Mutating a nanobody against a DUF35 domain-containing protein

The target was a DUF35 domain-containing protein from the TACK group.

Target sequence: MEEYSDEEFIVSECIKCKIINWPALKFCKNCLNPNTLRKGNSIGRIIEFSKNEQGYFGIVEFEGQIRIICNLNQINNPKINQEVILKKIKKNNLNHSFQISS

Starting nanobody, numbered sequentially like the target: DVQLVESGGGSVQAGGSLRLSCAASGRTSGIYGVAWFRQAPGKEREFVVAINWNTGTTSYADSVKGRFTISVDNAKDTVYLQMNSLKPEDTAVYYCAAISYDSSSRRYYEYWGLGTQVTVSS

Computed backbone of the complex, before any changes:
Amino acid sequence: MEEYSDEEFIVSECIKCKIINWPALKFCKNCLNPNTLRKGNSIGRIIEFSKNEQGYFGIVEFEGQIRIICNLNQINNPKINQEVILKKIKKNNLNHSFQISS
Amino acid sequence: DVQLVESGGGSVQAGGSLRLSCAASGRTSGIYGVAWFRQAPGKEREFVVAINWNTGTTSYADSVKGRFTISVDNAKDTVYLQMNSLKPEDTAVYYCAAISYDSSSRRYYEYWGLGTQVTVSS
Repeated sequence: MEEYSDEEFIVSECIKCKIINWPALKFCKNCLNPNTLRKGNSIGRIIEFSKNEQGYFGIVEFEGQIRIICNLNQINNPKINQEVILKKIKKNNLNHSFQISS
Repeated sequence: DVQLVESGGGSVQAGGSLRLSCAASGRTSGIYGVAWFRQAPGKEREFVVAINWNTGTTSYADSVKGRFTISVDNAKDTVYLQMNSLKPEDTAVYYCAAISYDSSSRRYYEYWGLGTQVTVSS
């Protein structure tokens, strides 16, 4: 049985151009100036979603810039533009799972 | 899959010069930018200078403007940092960092060298 661990939602933000990235980078992918590392805002917005055999999944946008494929199984009747909350990031091996609630 | 090796560090007196090299090897084709950072004992790592291949843009920290110059030798996959008019405050471990874009995964990757010591005595 693989062991899962909780991971804090840490983003990088460019001090010059304010581009925000996840996973965090120490310098900006655009202008190469330094980034600051900080906790990301856990409030997100559903951009799109679909359903598969395991339930709902979709793209959630955080801080207006960061788009992440998330597990939406805790959301009854997901809707485009719905505000949601990141509860937990689970990590095993090289995979991340974003757990979302309403 | 990318390795960065810094060299050229050493000890000099204030007012002196050093030239650092950062040699890249491995899967280097996606690299589009290189930066130098430095970390003095007991301090946070700080940005020194960066160069972006795609735009030709260089960016220098205010503390090194006019004294440090970054350049690239694409034939050797090597970036140089010419450091002139060195001050005791420039004493630090200097790290080379590279950023690449991989079109197959559509991901950005960041690589770091192990650093080279620069010591400037008064």

All structures and binding changes described here were computed, not measured in the lab.

The first trial changed the binder's CDR3 residue Ile99 to Ser. The isoleucine had packed against the target's Phe27 and Lys29. Model output indicated impaired binding, and the starting design remained the incumbent, the best so far. The variant could not be placed reliably, probably because a small polar serine cannot cover that greasy surface.

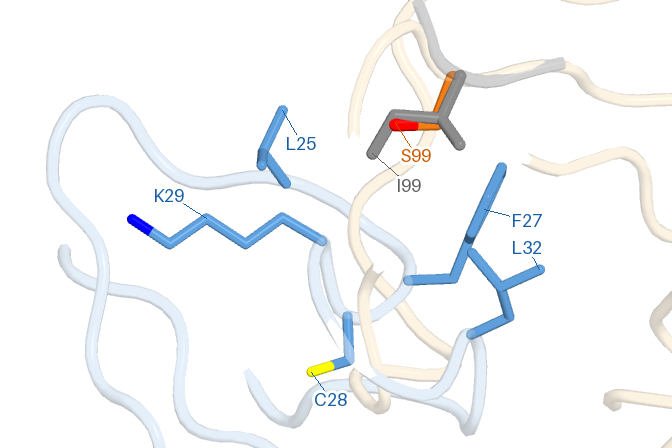
Ile99 to Ser near target Leu25, Phe27 and Lys29, with the old side chain gray, the new one orange and target residues blue. Throughout, dashed lines are the polar contacts of just the one model drawn; the text follows the consensus of the predictions, so the two can differ.

Next came Asn52 to Arg in CDR2, where the asparagine rested on target Leu32. Predicted affinity increased, and this variant became the incumbent. Arg52 hydrogen-bonded to the backbone of target Lys29 and Asn30, presumably because its long side chain could reach exposed carbonyls. Nearby, binder Ala50 gained contact with Phe27, while Ala97 and Glu110 lost theirs.

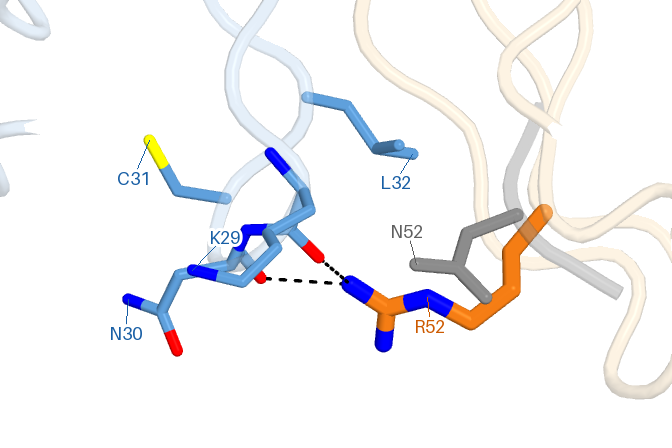
Asn52 to Arg beside target Lys29, Asn30 and Leu32.

Trial 3 changed CDR3's Arg107 to Leu. The arginine hydrogen-bonded to the backbone of target Trp22 and Arg67 and lay against Trp22 and Pro23. In this binder, the mutation severely impaired predicted binding and left no dependable pose. Leucine cannot make those side-chain hydrogen bonds, and in this background nothing seemed to compensate.

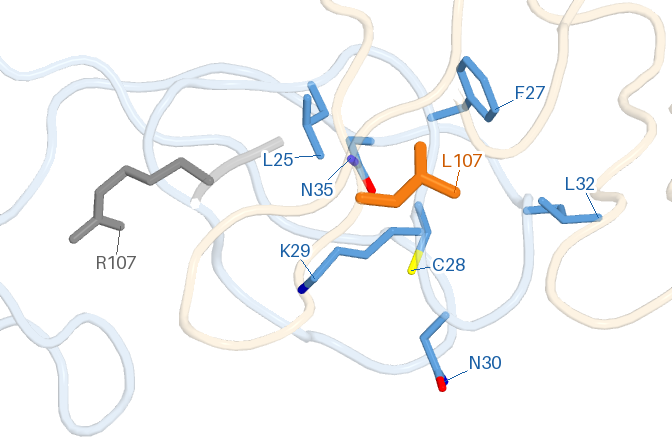
Arg107 to Leu, overlaid near target Leu25, Phe27 and Lys29.

Trial 4 combined Tyr32 to Lys, Ile99 to Leu and Arg107 to Leu. Binder Tyr32, in CDR1, touched target Lys29 and hydrogen-bonded to its backbone; Ile99 covered Leu25 and Phe27; Arg107 held Trp22, Pro23 and Arg67. The model reported much weaker binding, with uncertain placement. The mutation at 107 had been damaging alone, so this said little about the other two.

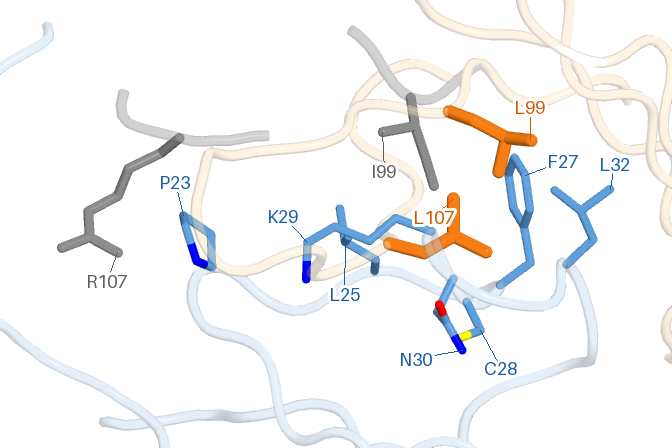
Arg107 to Leu and Ile99 to Leu, overlaid near target Pro23, Leu25 and Phe27.

Trial 5 introduced Ala35 to Leu, Ile51 to Arg and Tyr108 to Arg. Ala35 sat against target Phe27, Ile51 grazed Leu32, and Tyr108 lay on Leu25 and Lys29. Expected affinity fell sharply, and no clear binding mode emerged. Crowding at Phe27 or repulsion from Lys29 could have contributed, though the mutations could not be separated.

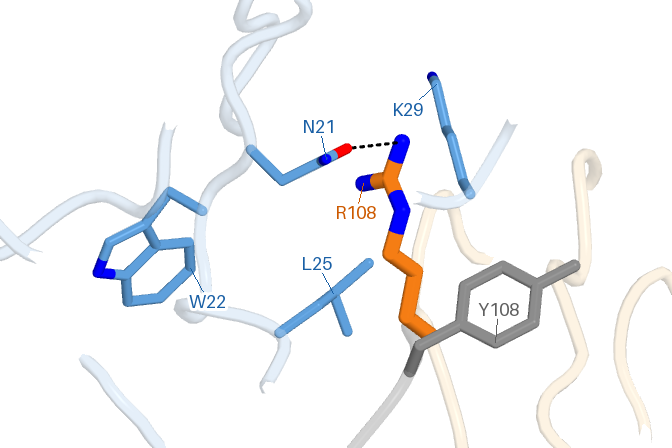
Tyr108 to Arg with target Trp22, Leu25 and Lys29.

Trial 6 made Ala35 to Met, Tyr108 to Ile and Glu110 to Tyr. Ala35 touched target Phe27, Tyr108 met Leu25 and Lys29, and Glu110 packed against Leu25 and Lys26, hydrogen-bonding to the latter's backbone. Together they greatly weakened predicted binding, leaving the docking unresolved. Losing an acid beside a lysine-bearing loop was one plausible cost among several.

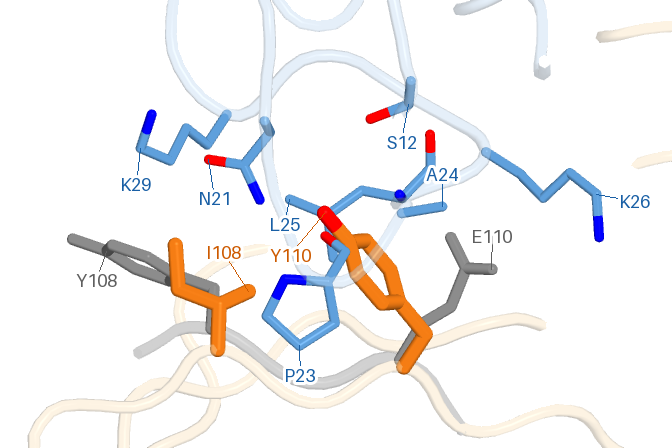
Glu110 to Tyr and Tyr108 to Ile, overlaid near target Leu25, Lys26 and Lys29.

Trial 7 tested Arg107 to Glu, replacing the binder's contact with target Trp22, Pro23 and Arg67. Computed binding was far poorer, without a trustworthy pose. Glutamate cannot donate hydrogen bonds to backbone carbonyls and offers little hydrophobic surface, so it probably suited this patch badly.

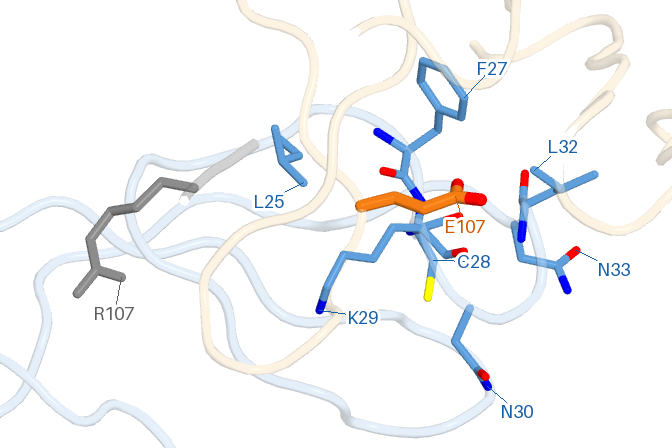
Arg107 to Glu, overlaid near target Phe27, Lys29 and Leu32.

Trial 8 brought Ala50 to Pro, Ala97 to Trp and Tyr109 to Ile. Ala50 contacted target Phe27 and Leu32, Ala97 only brushed Phe27, and Tyr109 leaned on Pro23. Predicted affinity decreased relative to the incumbent. The binder shifted: Trp97 met Phe27, Pro50 kept only Leu32, and Ile109 had no consistent partner. Binder Ala35 and Phe37 both lost Phe27, suggesting that the new bulk displaced existing packing.

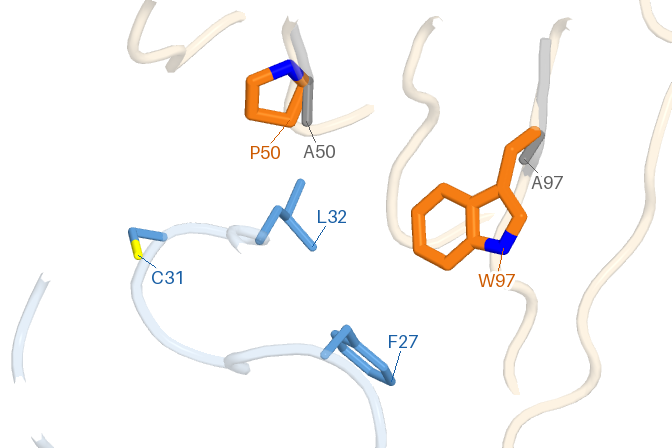
Ala50 to Pro and Ala97 to Trp, overlaid near target Phe27 and Leu32.

Trial 9 took Tyr108 to Ile alone, at the binder's contact with target Leu25 and Lys29. The mutation strongly impaired modelled binding, and the complex was poorly defined. Hydrophobicity alone was apparently insufficient; a broad ring may be needed to span both residues.

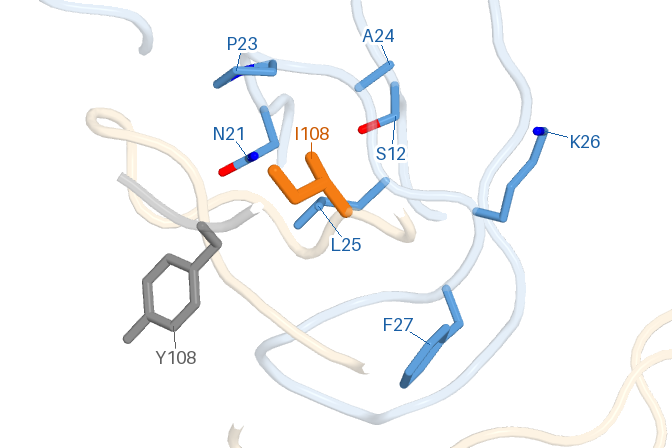
Tyr108 to Ile, overlaid near target Pro23, Leu25 and Lys26.

Trial 10 combined Tyr32 to Trp, Val34 to Met and Tyr108 to Lys. Both tyrosines contacted target Lys29, Tyr108 also reached Leu25, and Val34 skimmed Phe27. The model gave much weaker binding and no settled orientation. Losing the ring at 108 might have been enough, but no mutation was isolated.

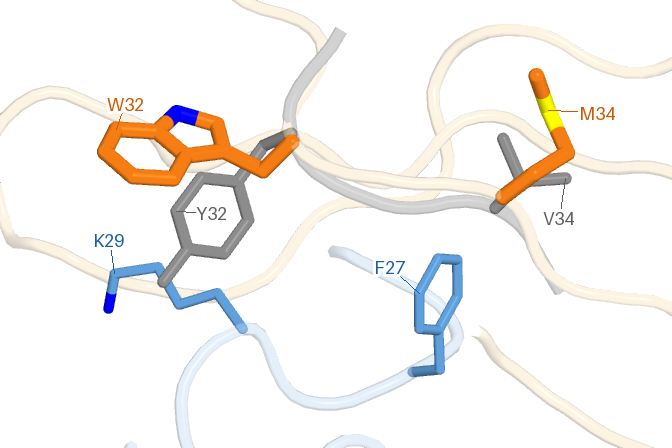
Tyr32 to Trp and Val34 to Met, overlaid near target Phe27 and Lys29.

Trial 11 changed Tyr108 to Val, again where the binder covered target Leu25 and Lys29. Expected affinity dropped steeply, and the placement was unreliable. Like isoleucine, valine branches close to the backbone and probably lacked the tyrosine's reach and flat face.

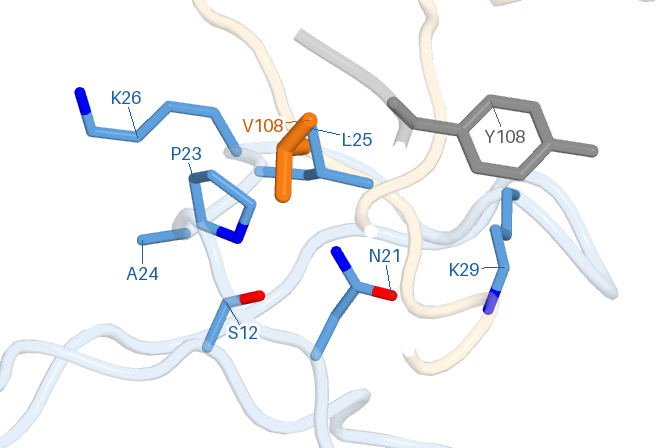
Tyr108 to Val, overlaid near target Leu25, Lys26 and Lys29.

Trial 12 changed CDR1's Gly33 to Asn. The glycine had made only glancing contact with target Phe27. This greatly impaired predicted binding, with no convincing arrangement of the chains. The amide was perhaps too large or too polar for the space beside the phenyl ring.

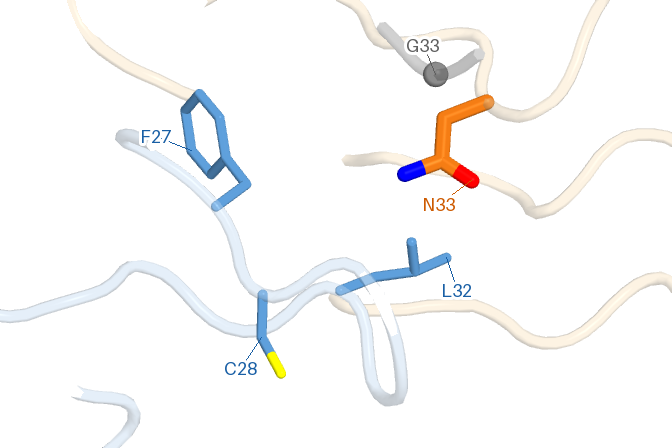
Gly33 to Asn with target Phe27, Cys28 and Leu32.

Trial 13 made Tyr32 to His, replacing a binder residue that lay along target Lys29 and hydrogen-bonded to its backbone. Modelled binding was much worse and the pose uncertain. The shorter ring may have failed to preserve contacts useful in this background, though that did not establish the hydrogen bond as essential.

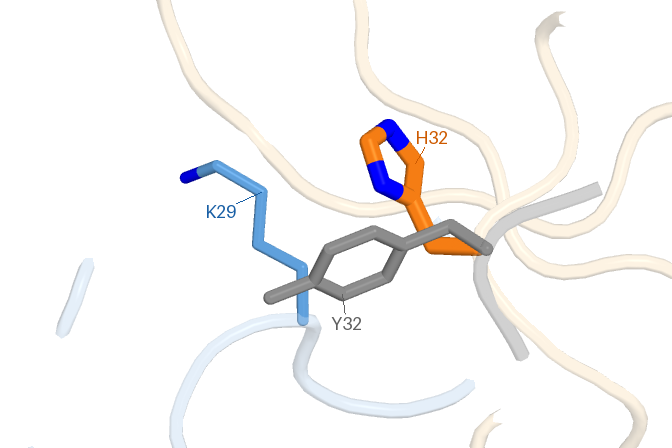
Tyr32 to His, overlaid near target Lys29.

Trial 14 tried Ile99 to Phe, where the binder's isoleucine nestled against target Leu25 and Phe27. Computed affinity decreased greatly, and the model could not settle on a complex. With serine also unfavorable, the site seemed to need a hydrophobic side chain of a particular size and shape.

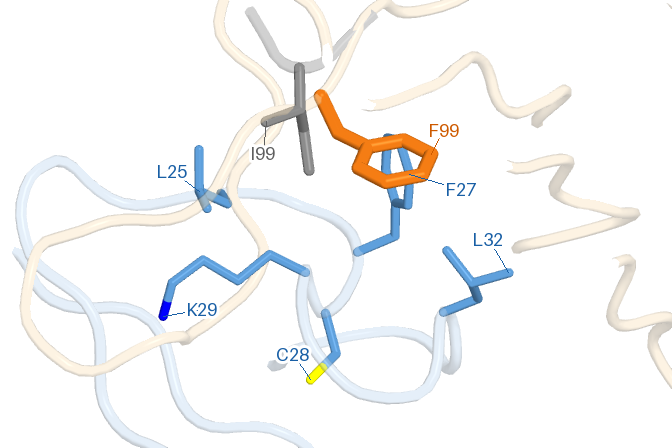
Ile99 to Phe, overlaid near target Leu25, Phe27 and Lys29.

Trial 15 changed Gly33 to Ala, at the binder's faint contact with target Phe27. The mutation improved predicted binding, giving a new incumbent that also carried Arg52. Ala33 packed against Phe27, while binder Tyr32 lost its hydrogen bond to Lys29. A methyl group probably filled a gap that could not accommodate asparagine, and may also have steadied the loop.

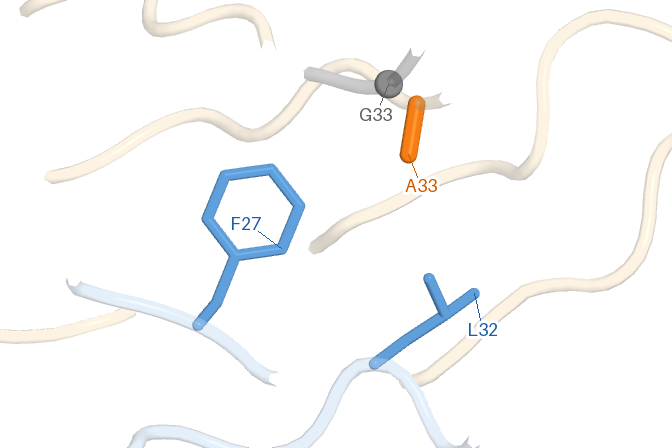
Gly33 to Ala beside target Phe27 and Leu32.

Trial 16 combined Ala33 to Gly, Tyr108 to His and Tyr109 to Ala. The original residues contacted target Phe27, the Leu25 and Lys29 pair, and Pro23, respectively. The model indicated greatly impaired binding. Gly33 hardly reached Phe27, His108 kept only Lys29, and Ala109 just brushed Leu25; binder Arg107 also lost its hydrogen bond to Trp22. Shrinking all three side chains likely removed too much packing.

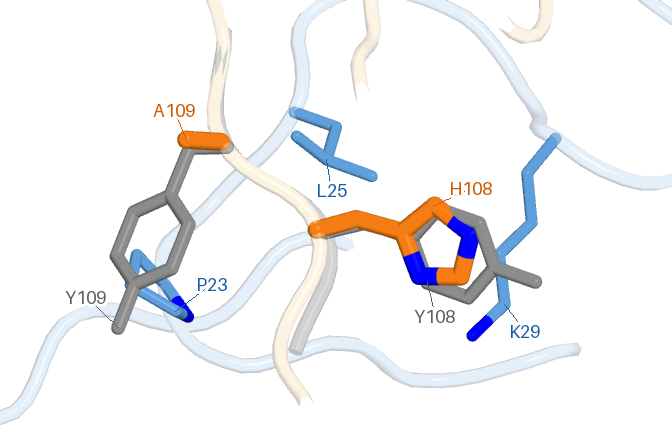
Tyr108 to His and Tyr109 to Ala with target Pro23, Leu25 and Lys29.

Trial 17 tested Ile99 to Leu alone. In the incumbent, the isoleucine touched target Leu25, Phe27 and Lys29. Predicted affinity fell markedly. Leu99 kept the first two but lost Lys29. Binder Tyr32 regained its hydrogen bond, yet Ala33 and Ala50 came off Phe27, and Arg52 lost its bond to the Lys29 backbone. Merely moving the side chain's branch point appeared to disturb the surrounding fit.

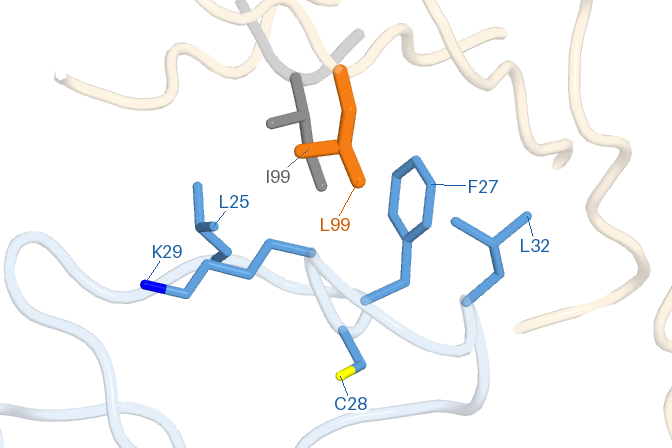
Ile99 to Leu among target Leu25, Phe27 and Lys29.

Trial 18 introduced Tyr32 to Lys, Ser59 to Lys and Arg107 to Leu. Tyr32 rested on target Lys29, Ser59 touched Leu32 and hydrogen-bonded to Asn33, and Arg107 lay against Trp22 with bonds to its backbone and that of Arg67. Together the mutations improved predicted binding, and all three passed into the incumbent.

Binder Lys32 had no persistent contact, while Lys59 kept the serine's interactions and added packing against target Asn33. Leu107 settled against Trp22, Pro23 and Ile68, apparently trading hydrogen bonds for hydrophobic contact. That leucine had been unfavorable in trials 3 and 4, so Ala33 or the accompanying mutations may have let it seat properly. No single change could take the credit.

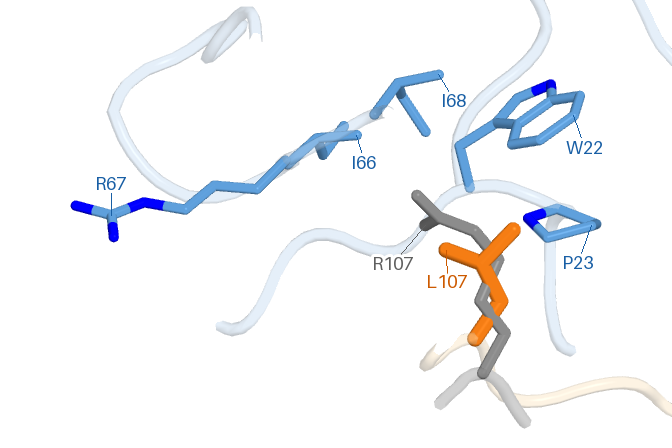
Arg107 to Leu beside target Trp22, Pro23, Arg67 and Ile68.

Trial 19 made Arg52 to Gln, Thr58 to Pro and Glu110 to Tyr. Arg52 touched target Leu32 and bonded to the Asn30 backbone, Thr58 grazed Leu32, and Glu110 met Leu25 and Lys26, bonding to the latter's backbone. Computed binding was far weaker, with no credible pose. Lost backbone bonds or a proline-distorted CDR2 could each have been responsible.

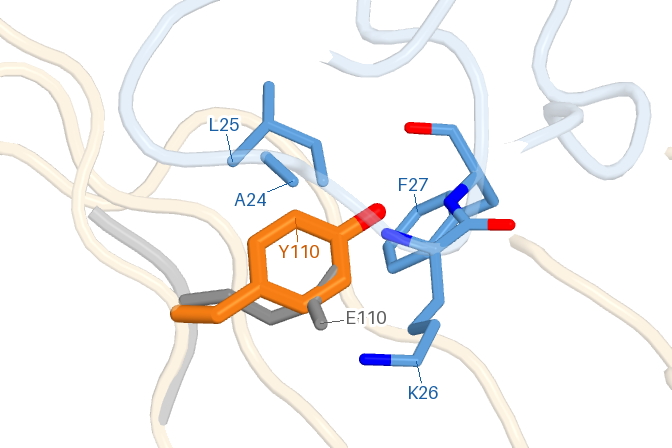
Glu110 to Tyr, overlaid near target Leu25, Lys26 and Phe27.

The best design overall came from trial 18 and carried Tyr32 to Lys, Gly33 to Ala, Asn52 to Arg, Ser59 to Lys and Arg107 to Leu. Its interface was confidently modelled, and its predicted binding was far better than the starting nanobody's.

Final sequence: DVQLVESGGGSVQAGGSLRLSCAASGRTSGIKAVAWFRQAPGKEREFVVAIRWNTGTTKYADSVKGRFTISVDNAKDTVYLQMNSLKPEDTAVYYCAAISYDSSSRLYYEYWGLGTQVTVSS

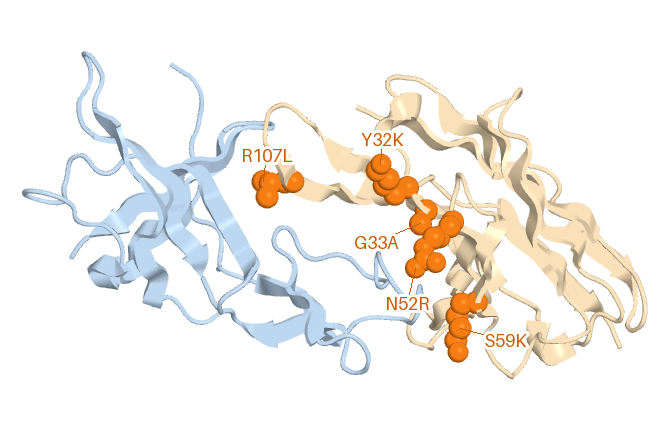
The final complex, with the target pale blue, the binder pale orange and side chains that differ from the start as orange spheres.

The predictions favor a binder fitted closely around the target loop from Trp22 to Pro34. At its center, Phe27 was enclosed by binder Ala33, Ala35, Ala50, Ile99 and the framework's Phe37 and Phe47. They favor alanine at 33, isoleucine specifically at 99, and tyrosine at 108 to span target Leu25 and Lys29. At the edge, a long hydrogen-bond donor such as Arg52 suited the backbone near target Asn30. Binder Lys59 against Asn33 and Leu107 against Trp22, Pro23 and Ile68 were supported only in combination, and Glu110 beside Lys26 seems worth keeping, although it was never mutated alone. The predictions argue against bulky or polar additions around Phe27, smaller replacements for Tyr108, an acid at 107, and assuming that a mutation will behave alike in every background.